User: The target is a transcriptional regulator from Pedobacter.

Target sequence: MTNHIGQNIRSLRKKQNWSQEKVAKGLEISIPAYSKIETGITDINIDRLHQIAAFFNVSVVDILIDEQAGSKSQEQGMITELKAKLAKREEEYIQLQAKIIDLYEKLKKI

Starting nanobody, numbered sequentially: QVQLQESGGGLVQPGGSLRLSCTASESLSSLFNVGWYRQISGKERELVARIIGRAGVTDYSDSVKGRFTITRDNTKNTVYLQMNSLKRGDTAVYYCNAIKLLPGGNLYIWGQGTQVTVSS

The two are predicted to dock like this:
């Protein structure tokens, strides 16, 4: 379990100049609960992680990958290339979602 | 299957206004967020505006703040995008998007898109 996930979430919020209250409201949790997520006191389950990613309009990978100031400049080129590959994979994921939505609707009708 | 139907696109002069509508086939309260993205020709799809959660937290891209307003009407299962002070750079295909939270992952639902053209 990495300890930087909460820091990444805090950075995303600060980039938008949003208060913890605004994010907590959007996630439908209390302000103290949200604060504990940012400080790393509370572990995040996978469903919460997806919700947070959706709230900040980022991928789950953006939350998990440590992009803080400790990144080496020689690695920055590789990070940029990997982000481009991930963006391409996310486009493919959107295409697969159409199939998943269709399957869910078929299951509901049974 | 959640379906999203956009309407309201069209041709408008610079400085003009349009209102886009997006109607969902199920209650908006079952969706985590609903909003609008656009694809300017030759670019990746980008966020324009969205409403998040039942509390209705709004999120606007910097390029549209102060000019565009997103609202929702839960009784009509419809989200609106009021676009004022339109610029040629706003020309794009506008897509309605919704996210439904499911165990193990999110489902992203997209409309078919509506063309907005800002031209003199």
């Amino acid at each position: 379990m990495t300890n930087h996930i909460g820091q990444n979430i805090r950075s995303l919020r600060k980039k938008q100049n949003w208060s913890q209250e605004k994010v907590a409201k959007g996630l439908e949790i209390s302000i103290p609960a949200y604060s504990k997520i940012e400080t790393g006191i509370t572990d995040i389950n996978i469903d919460r992680l997806h919700q947070i990613a959706a709230f900040f309009n980022v991928s789950v990978v953006d939350i998990l990958i440590d992009e803080q100031a400790g990144s080496k400049s020689q690695e920055q080129g590789m990070i940029t290339e990997l982000k481009a590959k991930l963006a391409k994979r996310e486009e493919e994921y959107i295409q697969l979602q159409a199939k998943i939505i269709d399957l869910y609707e078929k299951l509901k009708k049974i | 299957q959640v379906q999203l139907q956009e309407s309201g696109g069209g041709l408008v002069q610079p400085g003009g206004s349009l209102r886009l509508s997006c109607t969902a086939s199920e209650s908006l309260s079952s969706l985590f967020n609903v909003g609008w993205y656009r694809q300017i020709s030759g670019k990746e799809r980008e966020l324009v505006a969205r409403i998040i959660g039942r509390a209705g937290v709004t999120d606007y891209s910097d390029s549209v703040k102060g000019r565009f307003t997103i609202t929702r009407d839960n009784t009509k299962n419809t989200v609106y995008l009021q676009m004022n002070s339109l610029k040629r750079g706003d020309t794009a295909v506008y897509y309605c998007n919704a996210i439904k939270l499911l165990p193990g992952g999110n489902l992203y639902i997209w409309g078919q898109g509506t063309q907005v053209t800002v031209s003199s």

All structures and binding effects here are model predictions, and experiments might disagree.

What does the nanobody mutant R54F/I109V do?

Reply: R54 in CDR2 hydrogen-bonds through its backbone to target E28, while I109 in CDR3 has no steady contact. Predicted binding is weaker, with no reliable pose. Losing a positive charge near E28 may hurt, but the mutations aren't tested separately.

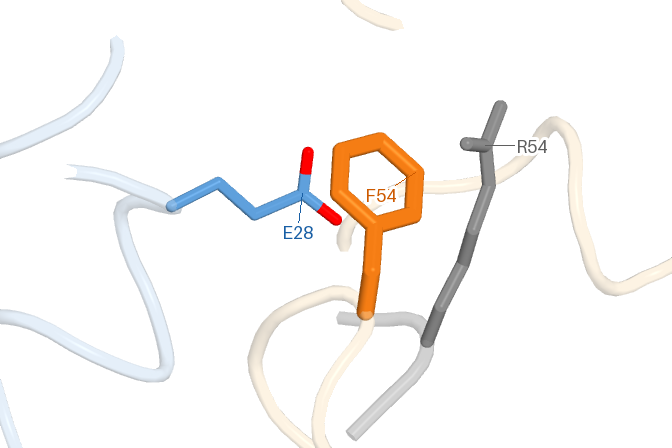
R54F near target E28, with the old side chain gray, the new one orange and target residues blue. Only one of the repeated predictions is pictured each time, with dashes for its possible hydrogen bonds; a bond that most other predictions lack is treated as absent in the text.

User: What about L102R/Y108F in CDR3?

Reply: L102 grazes target D47, and Y108 has no lasting contact. This mutant underperforms in silico. Its placement is uncertain, and such sparse contacts don't explain the loss.

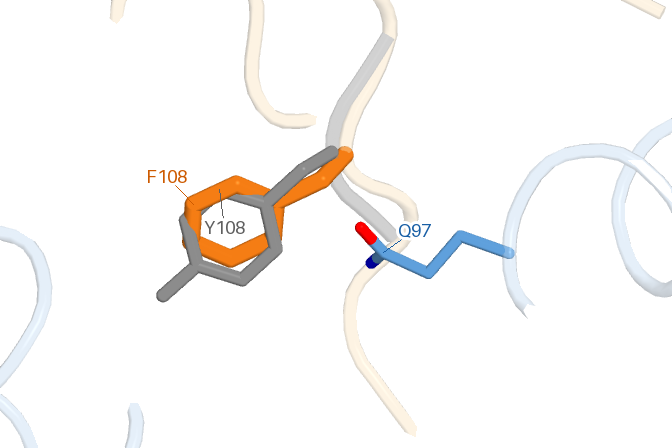
Y108F laid onto the earlier pose, with target Q97.

User: And V57I?

Reply: V57 in CDR2 rests against target K22, K25 and F55. The mutation is expected to enhance affinity and becomes the baseline. I57 contacts K22 and F55, although backbone hydrogen bonds from binder R54 to target E28 and binder T58 to target K22 disappear. The extra carbon may fill this greasy patch better.

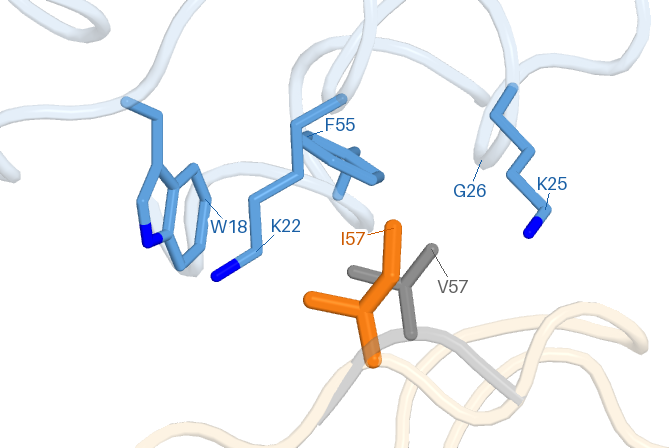
V57I with target W18, K22, K25, G26 and F55.

User: How does R50V fare on that baseline?

Reply: R50 in CDR2 hydrogen-bonds to the backbone of target A54 and F55 and lies against target N57. The mutant is less likely to bind, by the model, which cannot place it reliably. Valine's short side chain cannot donate hydrogen bonds, probably leaving this helix end without a partner.

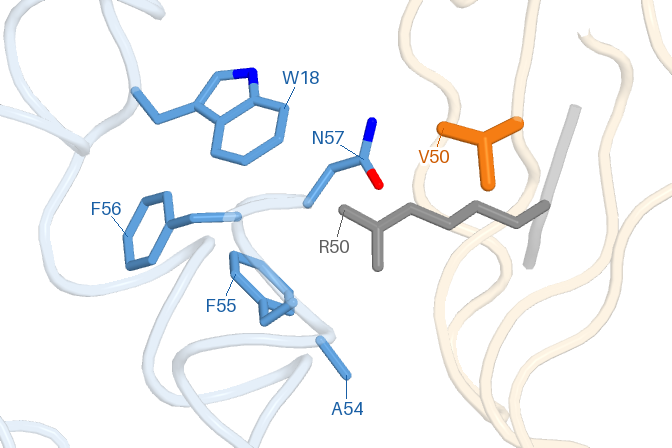
R50V with target W18, A54, F55, F56 and N57.

User: What happens with F32L?

Reply: The CDR1 ring of F32 sits on target Q51, A54 and F55. Leucine brings a large predicted loss and no dependable pose. It remains hydrophobic, so the ring's size and flat face may be what matters.

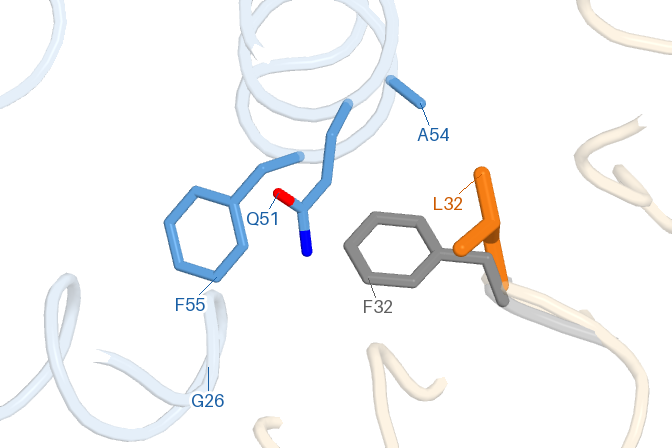
F32L laid onto the earlier pose, with target G26, Q51, A54 and F55.

User: And F32Q?

Reply: This replaces the same ring over target Q51, A54 and F55. Predicted binding is weaker, though the drop is smaller than with leucine. The pose is again uncertain, consistent with a preference for an aromatic side chain.

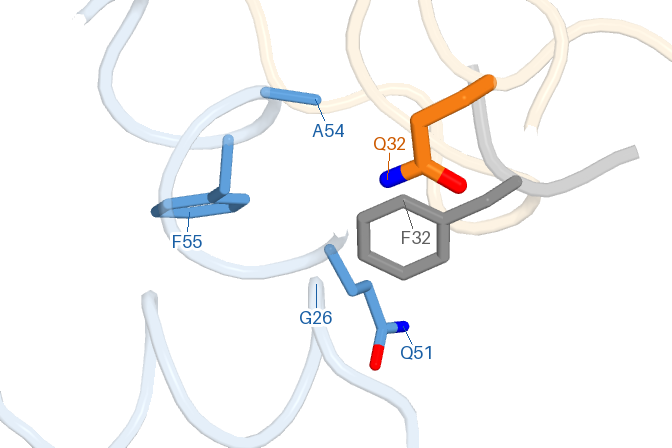
F32Q with target G26, Q51, A54 and F55.

User: What does L102F/G104K do?

Reply: In CDR3, L102 brushes target D47, and G104's backbone hydrogen-bonds to it. The pair is expected to reduce affinity, and no clear binding mode emerges. Lysine could complement D47's charge, but the loop may need glycine's flexibility, or F102 may be responsible.

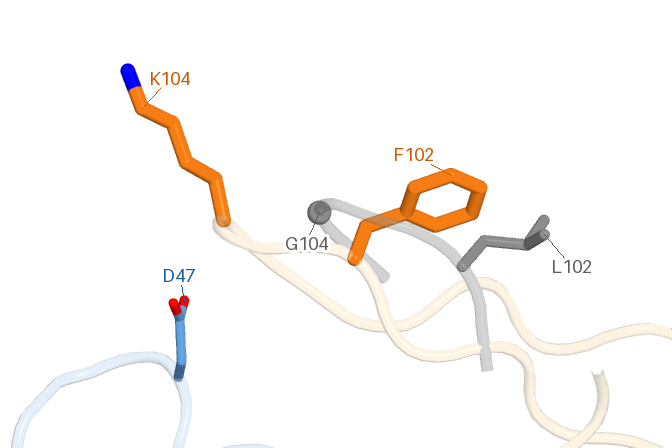
G104K and L102F with target D47.

User: How about L107I?

Reply: L107 in CDR3 has no consistent target contact. The mutant underperforms in silico. I107 makes no steady contact either, so the interface offers no explanation.

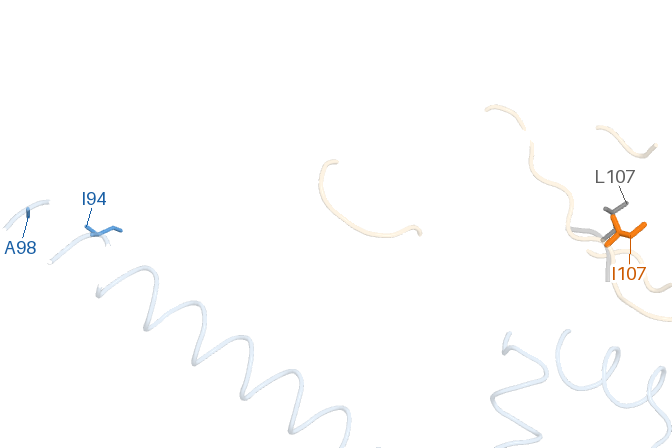
L107I with target I94 and A98.

User: What about I57D?

Reply: Binder I57 nestles against target K22 and F55. Predicted binding is much weaker, without a trustworthy pose. Despite the nearby lysines, this site seems to want hydrophobic packing, and burying a carboxylate beside F55 would be costly.

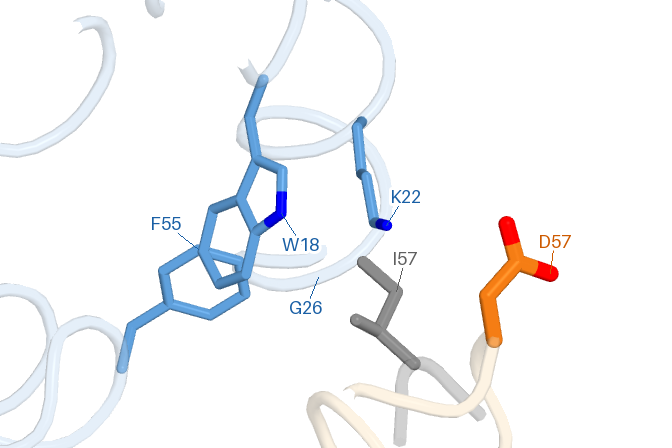
I57D with target W18, K22, G26 and F55.

User: And A55S/D59L in CDR2?

Reply: A55 touches target K25, and D59 lies against target W18. By the model, this mutant is far less likely to bind, and its position is unresolved. One contact turns polar and another loses its charge, so either could be at fault.

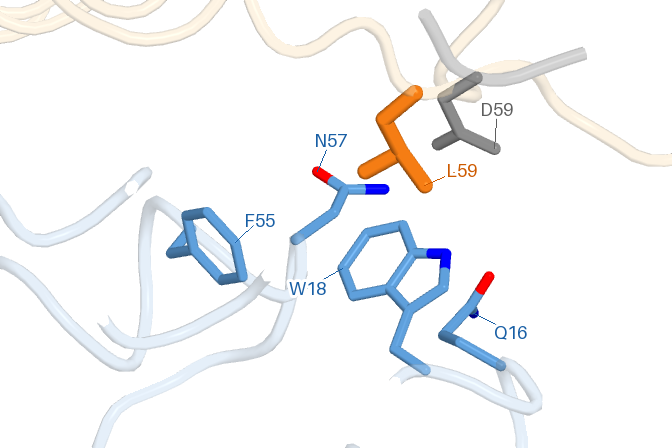
D59L with target Q16, W18, F55 and N57.

User: What does D59F do alone?

Reply: It replaces the aspartate beside target W18 with a ring. The result is a predicted loss. F59 contacts target Q16 instead of W18, suggesting that a bulky hydrophobic group fits aspartate's place poorly.

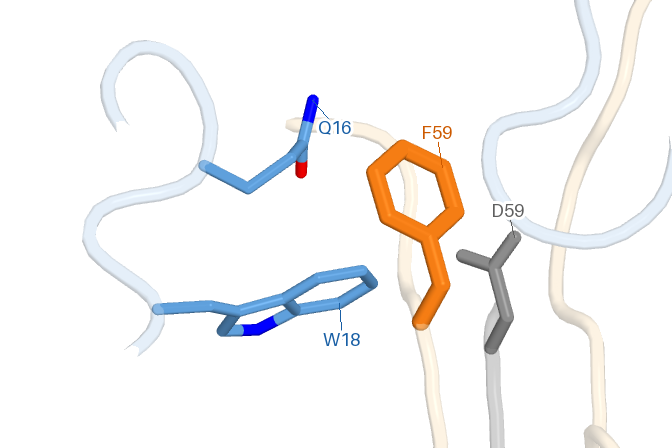
D59F with target Q16 and W18.

User: How does I52Y compare?

Reply: I52 in CDR2 presses on target F55. Tyrosine is expected to reduce affinity sharply, and the model finds no convincing arrangement. The ring may be too large for this space.

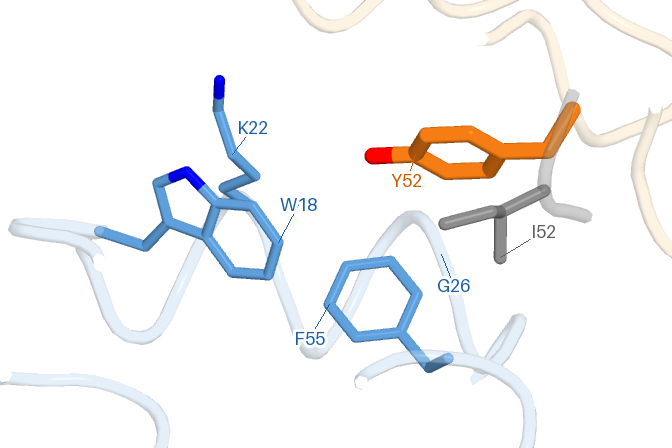
I52Y with target W18, K22, G26 and F55.

User: And I52V/I99G?

Reply: I52 contacts target F55, while I99 in CDR3 covers target A54. The mutant underperforms badly in silico, with no settled pose. Both mutations remove hydrophobic bulk, plausibly leaving gaps, though their separate effects are unknown.

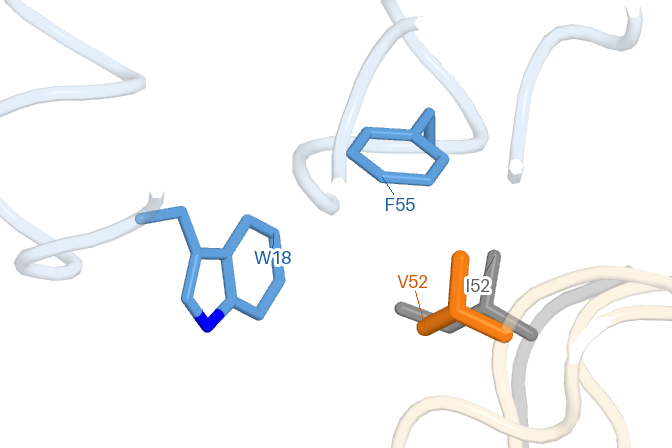
I52V laid onto the earlier pose, with target W18 and F55.

User: What about F32Y/N106S?

Reply: F32 lies on target Q51, A54 and F55, and N106 in CDR3 touches target H50 and hydrogen-bonds to its backbone. Predicted binding is stronger, making this the baseline. Y32 keeps the ring contacts and adds a hydrogen bond to target G26's backbone, while S106 only skims target H50 and I94. The new bond could explain the gain, but neither mutation is isolated.

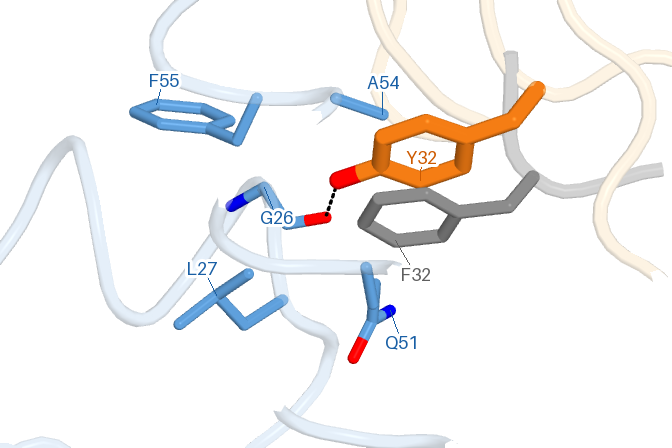
F32Y with target G26, L27, Q51, A54 and F55.

User: From there, what does Y32F/S106M do?

Reply: Y32 has its ring contacts and the bond to target G26, and S106 lightly touches target H50 and I94. The mutant is less likely to bind, by the model. F32 retains the packing but loses the bond, and M106 rests on H50. That fits a useful tyrosine hydroxyl, although methionine may contribute to the loss.

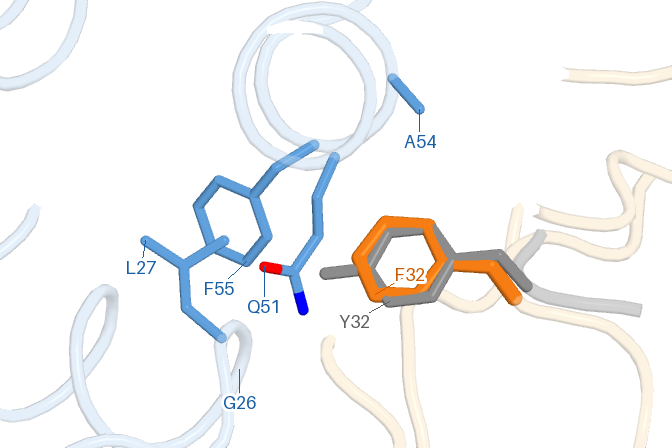
Y32F with target G26, L27, Q51, A54 and F55.

User: How about N33T?

Reply: In the baseline, N33 in CDR1 hydrogen-bonds to the backbone of target A54. Threonine outperforms it in silico and is carried forward. T33 only grazes A54, so the contacts don't explain the gain. Its branched side chain might help support the neighboring Y32.

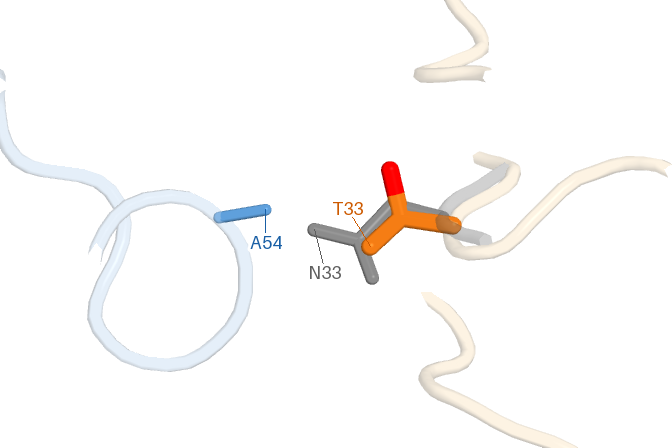
N33T with target A54.

User: And Y32N/G105F?

Reply: Y32 bonds to target G26 and covers Q51, A54 and F55, while G105 in CDR3 brushes target H50. The predicted loss is large. N32 makes only faint contact with Q51 and A54, F105 meets target Q97, and binder S106 gains a hydrogen bond to H50. Losing the ring is a likely cause, given the other mutants at 32, but F105 may also matter.

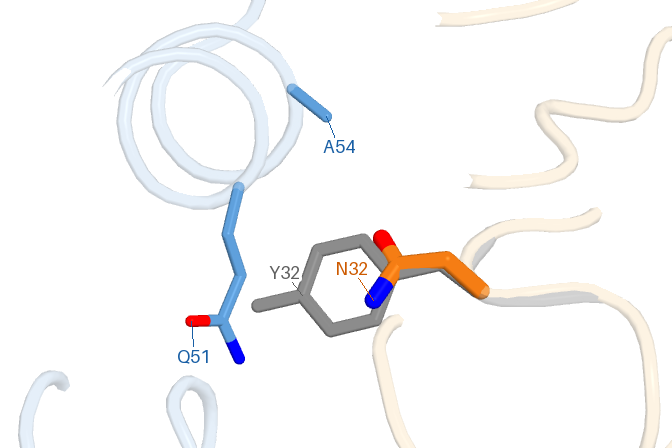
Y32N with target Q51 and A54, the old binder laid onto the new pose.

User: What happens with L101S/P103N?

Reply: In CDR3, L101 leans on target Q51, and P103 just reaches target D47. Predicted binding is far weaker, and the pose is unreliable. Reduced packing, a looser loop without proline, or both could be responsible.

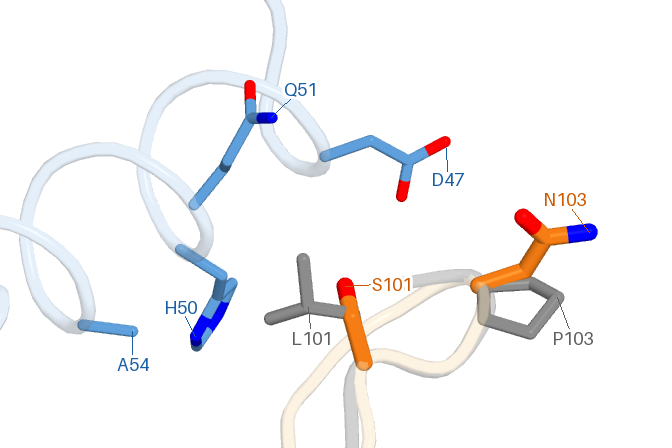
L101S and P103N laid onto the earlier pose, with target D47, H50, Q51 and A54.

User: Which design is best overall, and what does this target want?

Reply: The best carries F32Y/N33T/V57I/N106S. Its predicted binding is much stronger than the starting nanobody's, and its interface is modelled with confidence.

Final sequence: QVQLQESGGGLVQPGGSLRLSCTASESLSSLYTVGWYRQISGKERELVARIIGRAGITDYSDSVKGRFTITRDNTKNTVYLQMNSLKRGDTAVYYCNAIKLLPGGSLYIWGQGTQVTVSS

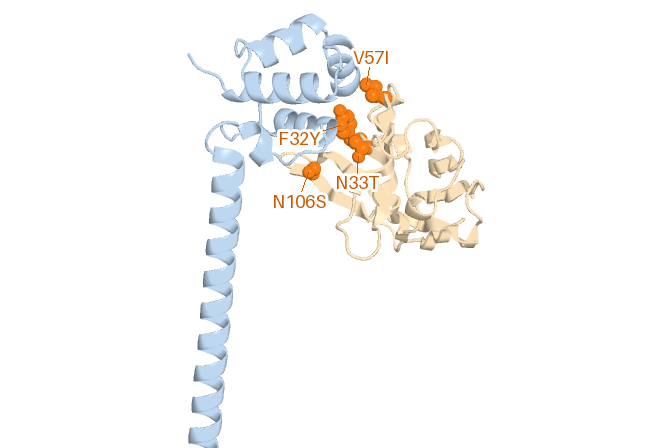
The final complex, with the target pale blue, the binder pale orange and side chains that differ from the start as orange spheres.

The predictions favor hydrophobic cover for the target helix bearing Q51, A54 and F55. Binder position 32 wants an aromatic ring, probably tyrosine, which also bonds to target G26. Isoleucine suits position 52, against target F55, and position 57, against target K22 and K25 in the final model. Binder I99 and L101 cover target A54 and Q51, though they are mutated only in pairs.

Polar contacts surround this core. The predictions favor keeping binder R50 on the backbone of target A54 and F55, and binder D59 beside target W18. Binder Y37 bonds to target N57, and binder G104's backbone to target D47, though neither is tested alone. Threonine is preferred to asparagine at 33, while S106 has no separate evidence.

They argue against removing the ring at 32 or the arginine at 50, placing a ring at 52 or 59, putting a negative charge at 57, and stripping hydrophobic bulk from the core.